User: A tryptophan on a loop marks the site on this target, a bacterial PIN domain-containing protein. The binder is a 70-residue minibinder.

Target sequence: MKLTLDHNVIIDLAHGCANVARLREILVANEHEAYVVEMGASEMRKMGVRPDRYDLFEELLKQAGVESLPRLAPMMICDVTFWDHGLFADESMVELATQVERVLFGQSESIDIAAERQDSSKYAAWLNRLCDVHTMWCHLHYKNEIFVTSDRNFHKSSKRPSLVSLGAGQIRRPELL

Starting binder: MLPFKTGRELIKYVVEKYGEVESEEDIEIVAKKIIEIVKESGFYKLVYNNLPSLEEVKNAVRRYLEELKR

Here is the predicted structure of the unmutated complex.
């Protein structure tokens, strides 16, 4: 089956956390097609990772042992996604992302990215929401079958059925694979 | 709008039309051209109405050029 690995799972793999021990066994056994989401590189921006430091994302992937896995490119979001690692969006892509945003967060207010610094708490909160939306967008767009995440928001009974109706398939915690 | 699927494809197109991209001055000229194409296309209006910064595009061009050396 096709697995989408959320960034929190990649971090846990890099740190050797117990909750991903079974996932590591599955990856070593090579029984599934596992995918890394490049939106994780953008999520690292909230930690002060500069736009020129895509190499820090690659270092994390190496630490996690997943540097050779295929990577899912998100839609291009200027100054959020790494420009060379994104798709030019069309209306259907944006419509799907809007549906995901509505399920996860209701309506979101726009932020003026040019006016906000990456160290602003308002920008960091917005970036977290955006990364969650566009990580799930990748899972849906590329039609993967299992979304692997520890993020509680994806597991809420008020949200999971709507994500499944959009095509998310299974949403699983890494320790319950 | 744009005849390209990815940012990498647009970068490749502009770099190839420019010729030899070796200096930081070359990279800046290429990056400014890329931004102009994005601006004229209107693509950014679909996605949060935000244009790419010059620095972001320059970094993407640098990454592309490094990949060619491999």
């Amino acid at each position: 089956m096709k697995l989408t690995l959320d960034h929190n799972v990649i971090i846990d793999l890099a740190h050797g956390c117990a909750n991903v021990a079974r996932l590591r066994e599955i990856l070593v056994a090579n029984e599934h097609e596992a995918y890394v989401v490049e939106m994780g590189a953008s999520e690292m921006r909230k930690m002060g990772v500069r736009p020129d430091r895509y190499d820090l994302f690659e270092e994390l992937l190496k630490q996690a042992g997943v540097e050779s896995l295929p990577r899912l490119a998100p839609m291009m979001i200027c100054d959020v996604t790494f420009w060379d690692h994104g798709l030019f969006a069309d209306e259907s892509m944006v419509e799907l992302a809007t549906q995901v945003e509505r399920v996860l967060f209701g309506q979101s207010e726009s932020i003026d990215i040019a006016a906000e610094r990456q160290d602003s708490s308002k920008y960091a909160a917005w970036l977290n929401r955006l990364c969650d939306v566009h990580t799930m967008w990748c899972h849906l767009h590329y039609k993967n079958e299992i979304f692997v995440t520890s993020d509680r928001n994806f597991h809420k009974s008020s949200k999971r059925p709507s994500l499944v109706s959009l095509g998310a398939g299974q949403i699983r915690r890494p320790e319950l694979l | 709008m744009l005849p390209f699927k990815t940012g990498r494809e647009l970068i490749k197109y502009v770099v190839e039309k420019y010729g030899e991209v070796e200096s930081e001055e070359d990279i800046e000229i290429v990056a400014k051209k890329i931004i102009e194409i994005v601006k004229e296309s209107g693509f950014y209006k679909l996605v949060y109405n935000n244009l790419p910064s010059l620095e972001e595009v320059k970094n993407a061009v640098r990454r592309y050029l490094e990949e060619l050396k491999r």

How do they meet?

Expert: All structures and binding outcomes here are computed, not measured. The binder's Leu10, Ile11, Ile34, Val38 and Pro52 gather around that tryptophan, the target's Trp83, while binder loops reach the target's Ile77 and Phe88.

User: Call the best design so far the template, beginning with this one. Would the binder edit Gly7Ile be predicted to bind less well?

Expert: Yes, less well. Gly7, in the first helix, makes a backbone hydrogen bond to the target's Gly86. Isoleucine keeps it and adds contact with target residues including Met76, Trp83 and Phe88, but probably crowds a close approach.

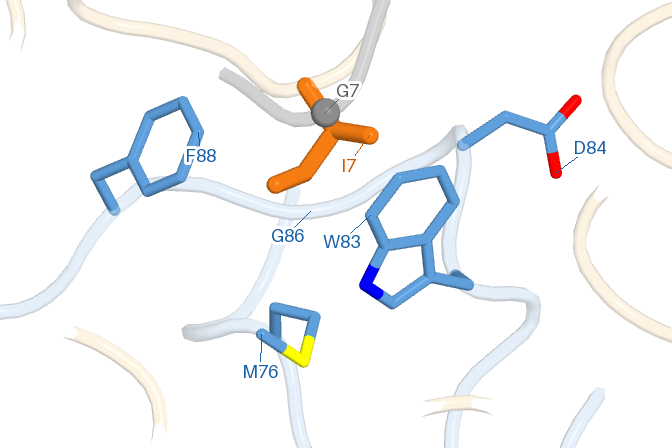
Gly7Ile near the target's Trp83, Gly86 and Phe88, with the old residue gray, the new orange and the target blue. In every panel, a dashed line is a polar contact in that particular model; the discussion ignores those that don't recur across predictions.

User: Does Phe4Arg/Val38Ala improve predicted affinity?

Expert: No, it is poorer. Phe4, on the opening loop, rests against the target's Phe88, and Val38, in the second helix, against Trp83. Neither replacement holds a contact, so lost hydrophobic packing at either position could be responsible.

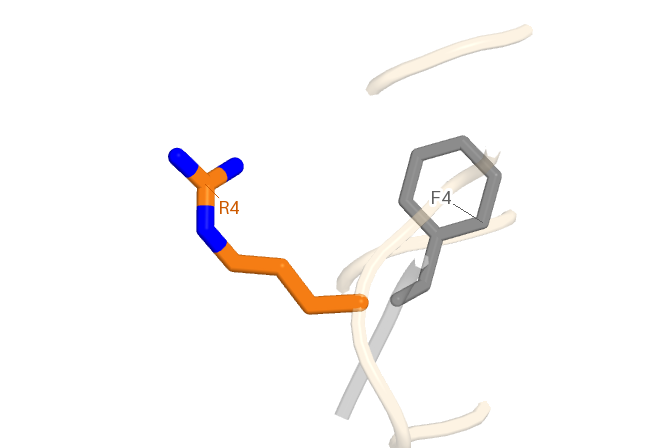
Phe4Arg, with the old binder overlaid on the new pose and no target residue close enough to draw.

User: Does Pro52Tyr retain, exceed or fall short of the template's predicted binding?

Expert: It falls short. Tyrosine meets the target's Cys78 and Trp83 just as the loop proline does, but binder Val38, Tyr48 and Asn50 lose contacts. The larger, less constrained residue may displace its neighbors.

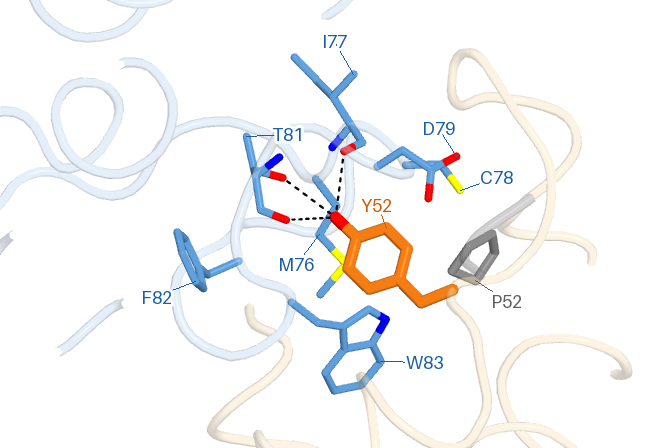
Pro52Tyr beside the target's Cys78 and Trp83.

User: Would Lys5Thr/Arg63Tyr leave predicted binding unaffected?

Expert: No, it drops sharply, and no reliable pose emerges. Lys5 bonds to the target's Phe88 through its backbone, while Arg63, in the third helix, forms a salt bridge with Asp84. Tyrosine cannot supply that charge, a plausible cause, though the edits are not separated.

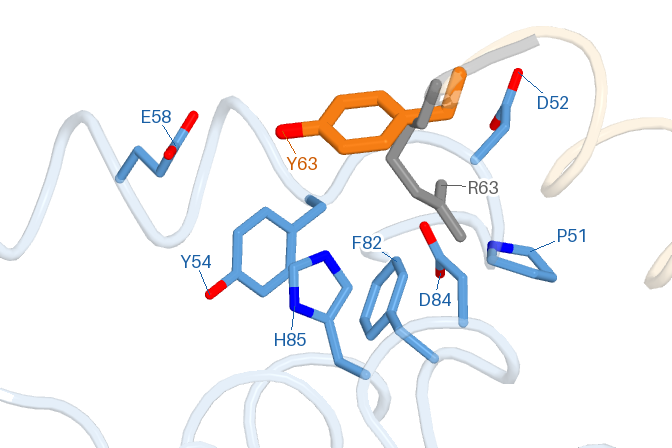
Arg63Tyr near the target's Pro51, Asp52 and Asp84.

User: With Lys5Arg/Arg8Gln, how is the binder expected to fare?

Expert: Likely on par with the template, which stays. Arg5 preserves the backbone bond to the target's Phe88. Gln8, in the first helix, packs and bonds through its backbone with the target's Asp84, which arginine only grazes, yet this brings no evident gain.

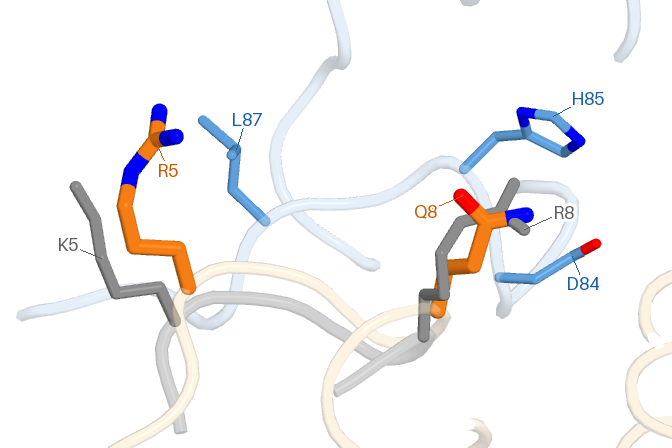
Lys5Arg/Arg8Gln near the target's Asp84, His85 and Leu87.

User: Would Phe43Tyr be predicted to bind less well than the template?

Expert: No, better, and it becomes the template. This loop ring still lies against the target's Met76 and Phe88, and now hydrogen-bonds to the backbone of Met76 and Ala89. The added hydroxyl likely satisfies polar groups beside a greasy patch. Binder Asn59 and Arg63 also gain bonds to the target's Asp52.

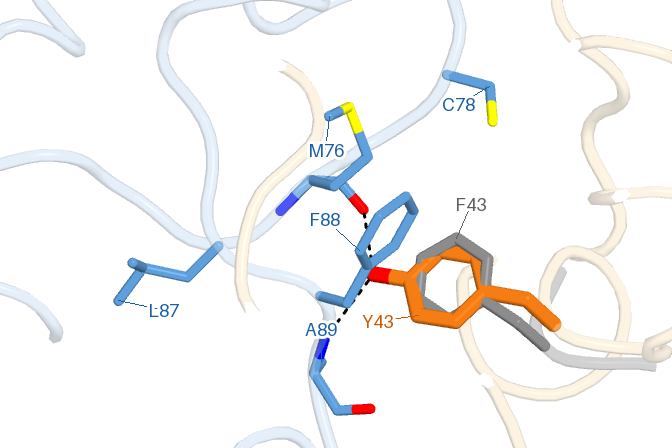
Phe43Tyr among the target's Met76, Phe88 and Ala89.

User: Does Leu46Phe/Asn59Arg give better predicted affinity?

Expert: No, poorer. Loop residue Leu46 touches the target's Asp90, Glu91 and Val94, whereas phenylalanine reaches only Glu91. In the third helix, Arg59 loses asparagine's hydrogen bond to the target's Asp52 without forming a salt bridge. Both larger residues may fit less neatly.

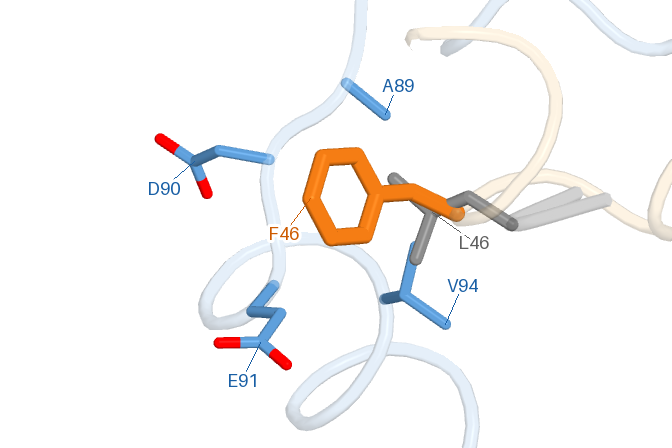
Leu46Phe near the target's Asp90, Glu91 and Val94.

User: Is Phe4Ile/Tyr48His predicted to match, exceed or fall short of the template?

Expert: It falls short. Ile4 only brushes the target's Phe88. Loop residue Tyr48 lies against the target's Ile77 and Leu130 and hydrogen-bonds to His134, but histidine keeps only Ile77. Shorter reach at either position could explain the loss.

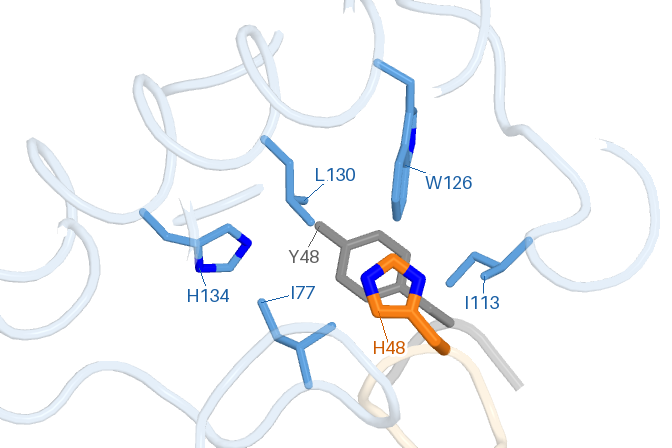
Tyr48His near the target's Ile77, Leu130 and His134.

User: Is it true that Val47Ala/Glu55Gln leaves predicted binding unchanged?

Expert: No, it drops. Alanine gives up the loop valine's packing against the target's Ile77, and binder Tyr43 loses its bond to Met76. Position 55, in the third helix, has no lasting contact either way, making the smaller side chain at 47 the likelier cause.

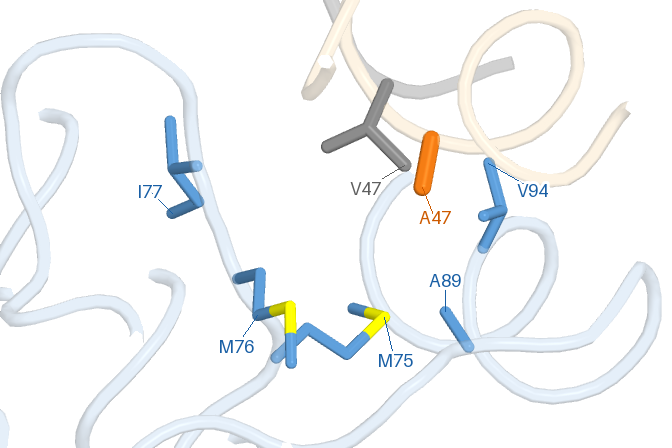
Val47Ala near the target's Met76, Ile77 and Val94.

User: Were the binder to carry Glu56Phe, what is predicted?

Expert: It likely fares far worse, with no dependable pose. Glu56, in the third helix, pairs with the target's Arg45, although it also lies near the like-charged Asp52 and Asp79. A bulky, uncharged ring presumably suits these polar surroundings badly.

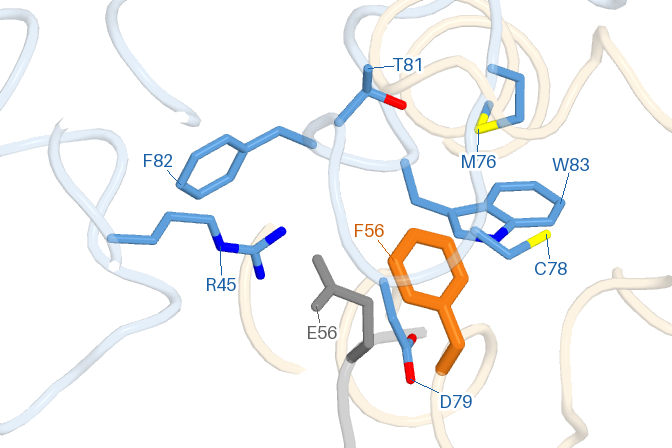
Glu56Phe overlaid on the earlier pose, near the target's Arg45, Asp79 and Trp83.

User: Would Leu46Tyr/Glu56Gln be expected to bind less well?

Expert: Yes, less well. Tyr46, like phenylalanine there, keeps only the target's Glu91. Gln56 hydrogen-bonds to the backbone of the target's Asp79 and Thr81 but forfeits the Arg45 salt bridge. Removing charge repulsion apparently does not offset the combined losses.

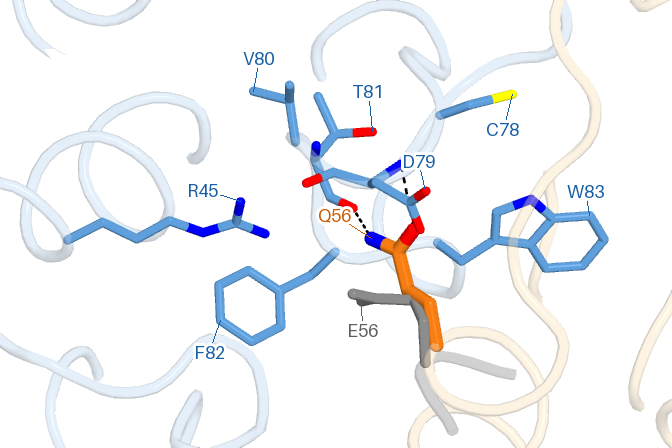
Glu56Gln near the target's Arg45, Asp79 and Thr81.

User: Does Ser53Tyr/Ala60Lys raise predicted affinity?

Expert: No, it lowers it. Loop residue Ser53 hydrogen-bonds to the target's Asp79, while tyrosine merely leans on Cys78. Lys60, in the third helix, adds a salt bridge to the target's Asp84, but binder Ile11 loses that residue and Val38 loses Trp83, suggesting crowding.

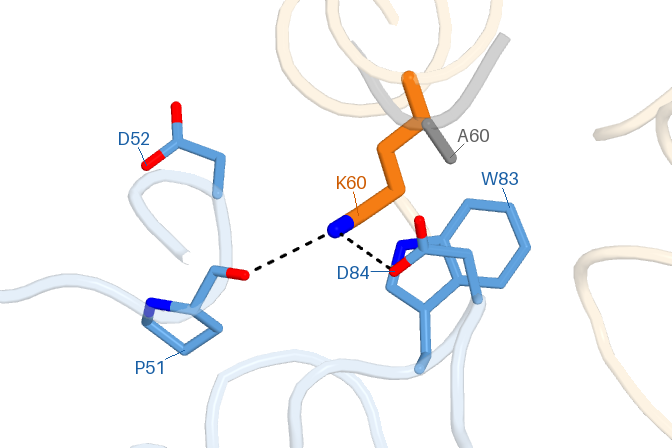
Ala60Lys near the target's Pro51, Trp83 and Asp84.

User: Does Gly7Val retain, exceed or fall short of the template's modelled binding?

Expert: It falls far short. Like isoleucine, valine keeps the bond to the target's Gly86 and adds packing around Trp83, yet binder Ser53 and Glu56 lose their bonds to Asp79 and Arg45. A branched side chain here seems to disturb how the whole binder sits.

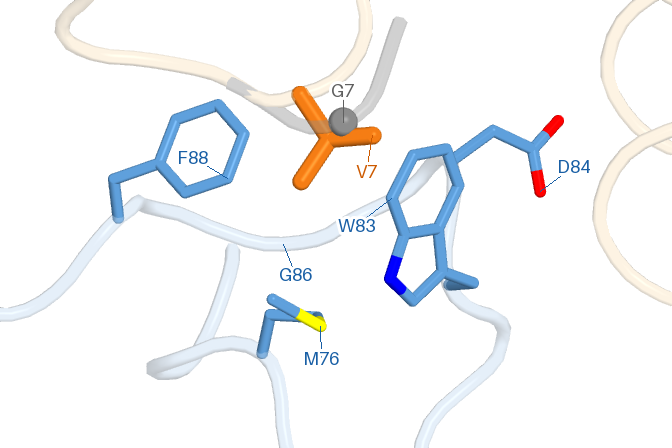
Gly7Val beside the target's Met76, Trp83 and Gly86.

User: Would Leu2Ile/Glu56Asp leave predicted binding as it is?

Expert: No, it rises, and both edits enter the template. Ile2, on the opening loop, touches the target's Phe88 as leucine does. Asp56 keeps the Arg45 salt bridge and remains near Asp79, but clears the target's Asp52. Reduced repulsion may help, though neither edit is tested alone.

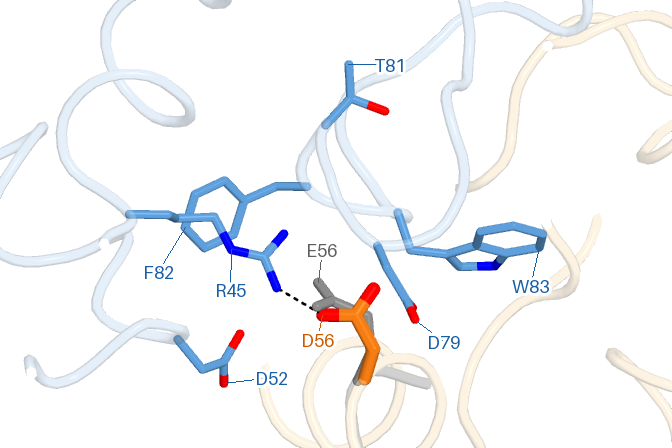
Glu56Asp near the target's Arg45, Asp52 and Asp79.

User: How is Leu10Ser/Tyr44Asp expected to fare?

Expert: Likely far worse, and its placement is uncertain. Leu10, in the first helix, spans the target's Trp83 and Phe88, which small, polar serine can hardly do. Loop residue Tyr44 has no stable target contact, but replacing it could affect the binder's fold.

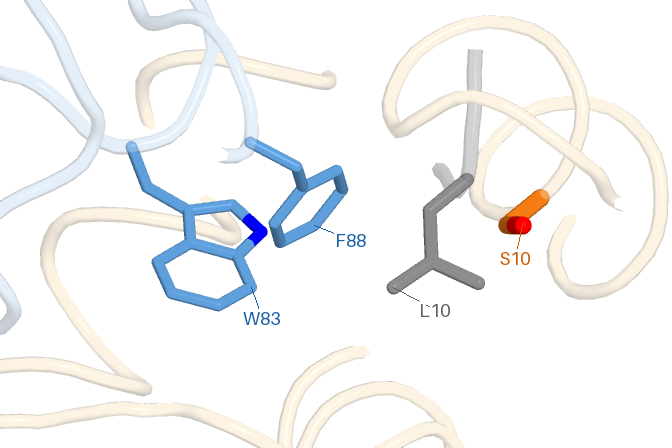
Leu10Ser overlaid on the earlier pose, beside the target's Trp83 and Phe88.

User: Would Tyr43Leu/Leu51Asn be predicted to bind less well?

Expert: No, better, so it becomes the template. Leu43 gives up tyrosine's bonds and packing, and loop position 51 only skims the target's Cys78 before and after. Those contacts do not explain the gain. Binder Val38 and Tyr44 take over at the target's Phe88 from Ile2 and Phe4, so a rearranged loop may be responsible.

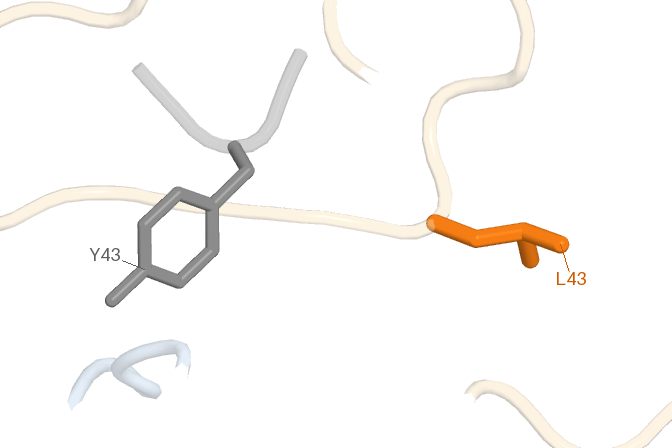
Tyr43Leu, with the old binder overlaid on the new pose and no target residue near enough to show.

User: Does Phe4Trp/Ile34Tyr give better predicted affinity?

Expert: No, far poorer. Trp4 regains contact with the target's Phe88, and Tyr34, in the second helix, adds a backbone-directed hydrogen bond to its packing on Trp83. But the pose shifts, and binder Leu10 and Val38 lose Trp83. The added bulk probably pries that cluster apart.

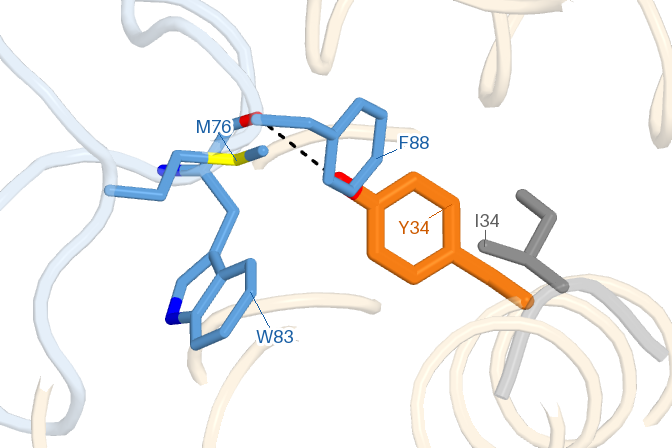
Ile34Tyr near the target's Met76, Trp83 and Phe88.

User: Is Lys5Met/Tyr44His predicted to retain, exceed or fall short of the template's binding?

Expert: It falls far short. Met5 keeps the backbone bond to the target's Phe88, but His44 loses tyrosine's packing there, and binder Lys45 and Leu46 lose their hold on Ala89, Met76 and Phe88. Tyr44 may brace this loop, though losing the charge at 5 could also matter.

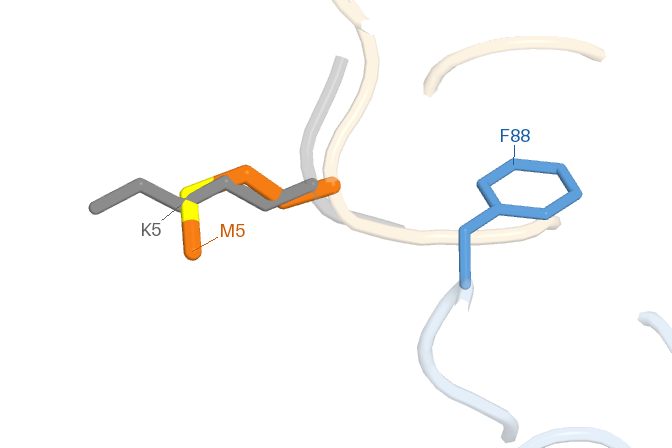
Lys5Met beside the target's Phe88.

User: Which design is best overall?

Expert: The one carrying Leu2Ile/Phe43Leu/Leu51Asn/Glu56Asp relative to the start. It is predicted to bind far better, with a confidently modelled interface.

Final binder: MIPFKTGRELIKYVVEKYGEVESEEDIEIVAKKIIEIVKESGLYKLVYNNNPSLEDVKNAVRRYLEELKR

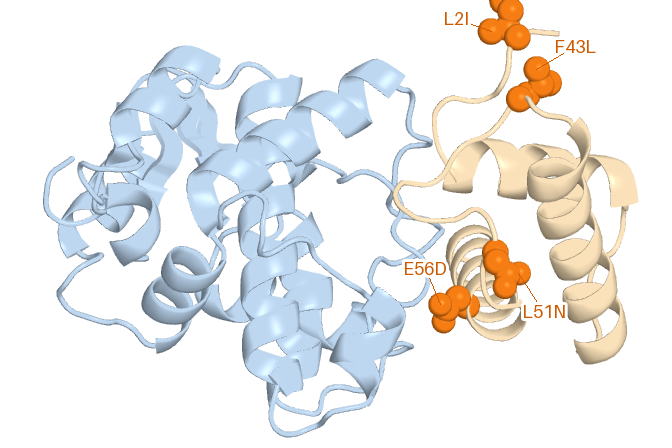
The final complex, with the target pale blue, the binder pale orange and the changed side chains as orange spheres.

User: What does this target want from a binder?

Expert: The predictions favor compact hydrophobic residues around the target's Trp83 and Phe88: binder Leu10, Ile11, Ile34, Val38 and Pro52. Gly7 leaves room for close backbone bonding. In the final binder's loop, Tyr44 covers the target's Phe88, Leu46 meets Met76, Val47 meets Ile77, and Tyr48 reaches Leu130 and His134.

At the polar edge, they favor Arg63 against the target's Asp84 and a short acid at 56, although its Arg45 salt bridge is absent from the final pose. Many of these preferences rest on paired edits and remain tentative.

They disfavor branched residues at 7, added bulk around Trp83, aromatics at 46 or 56, and smaller or more polar replacements for the hydrophobic anchors. Extra contacts tend not to pay when they displace existing ones.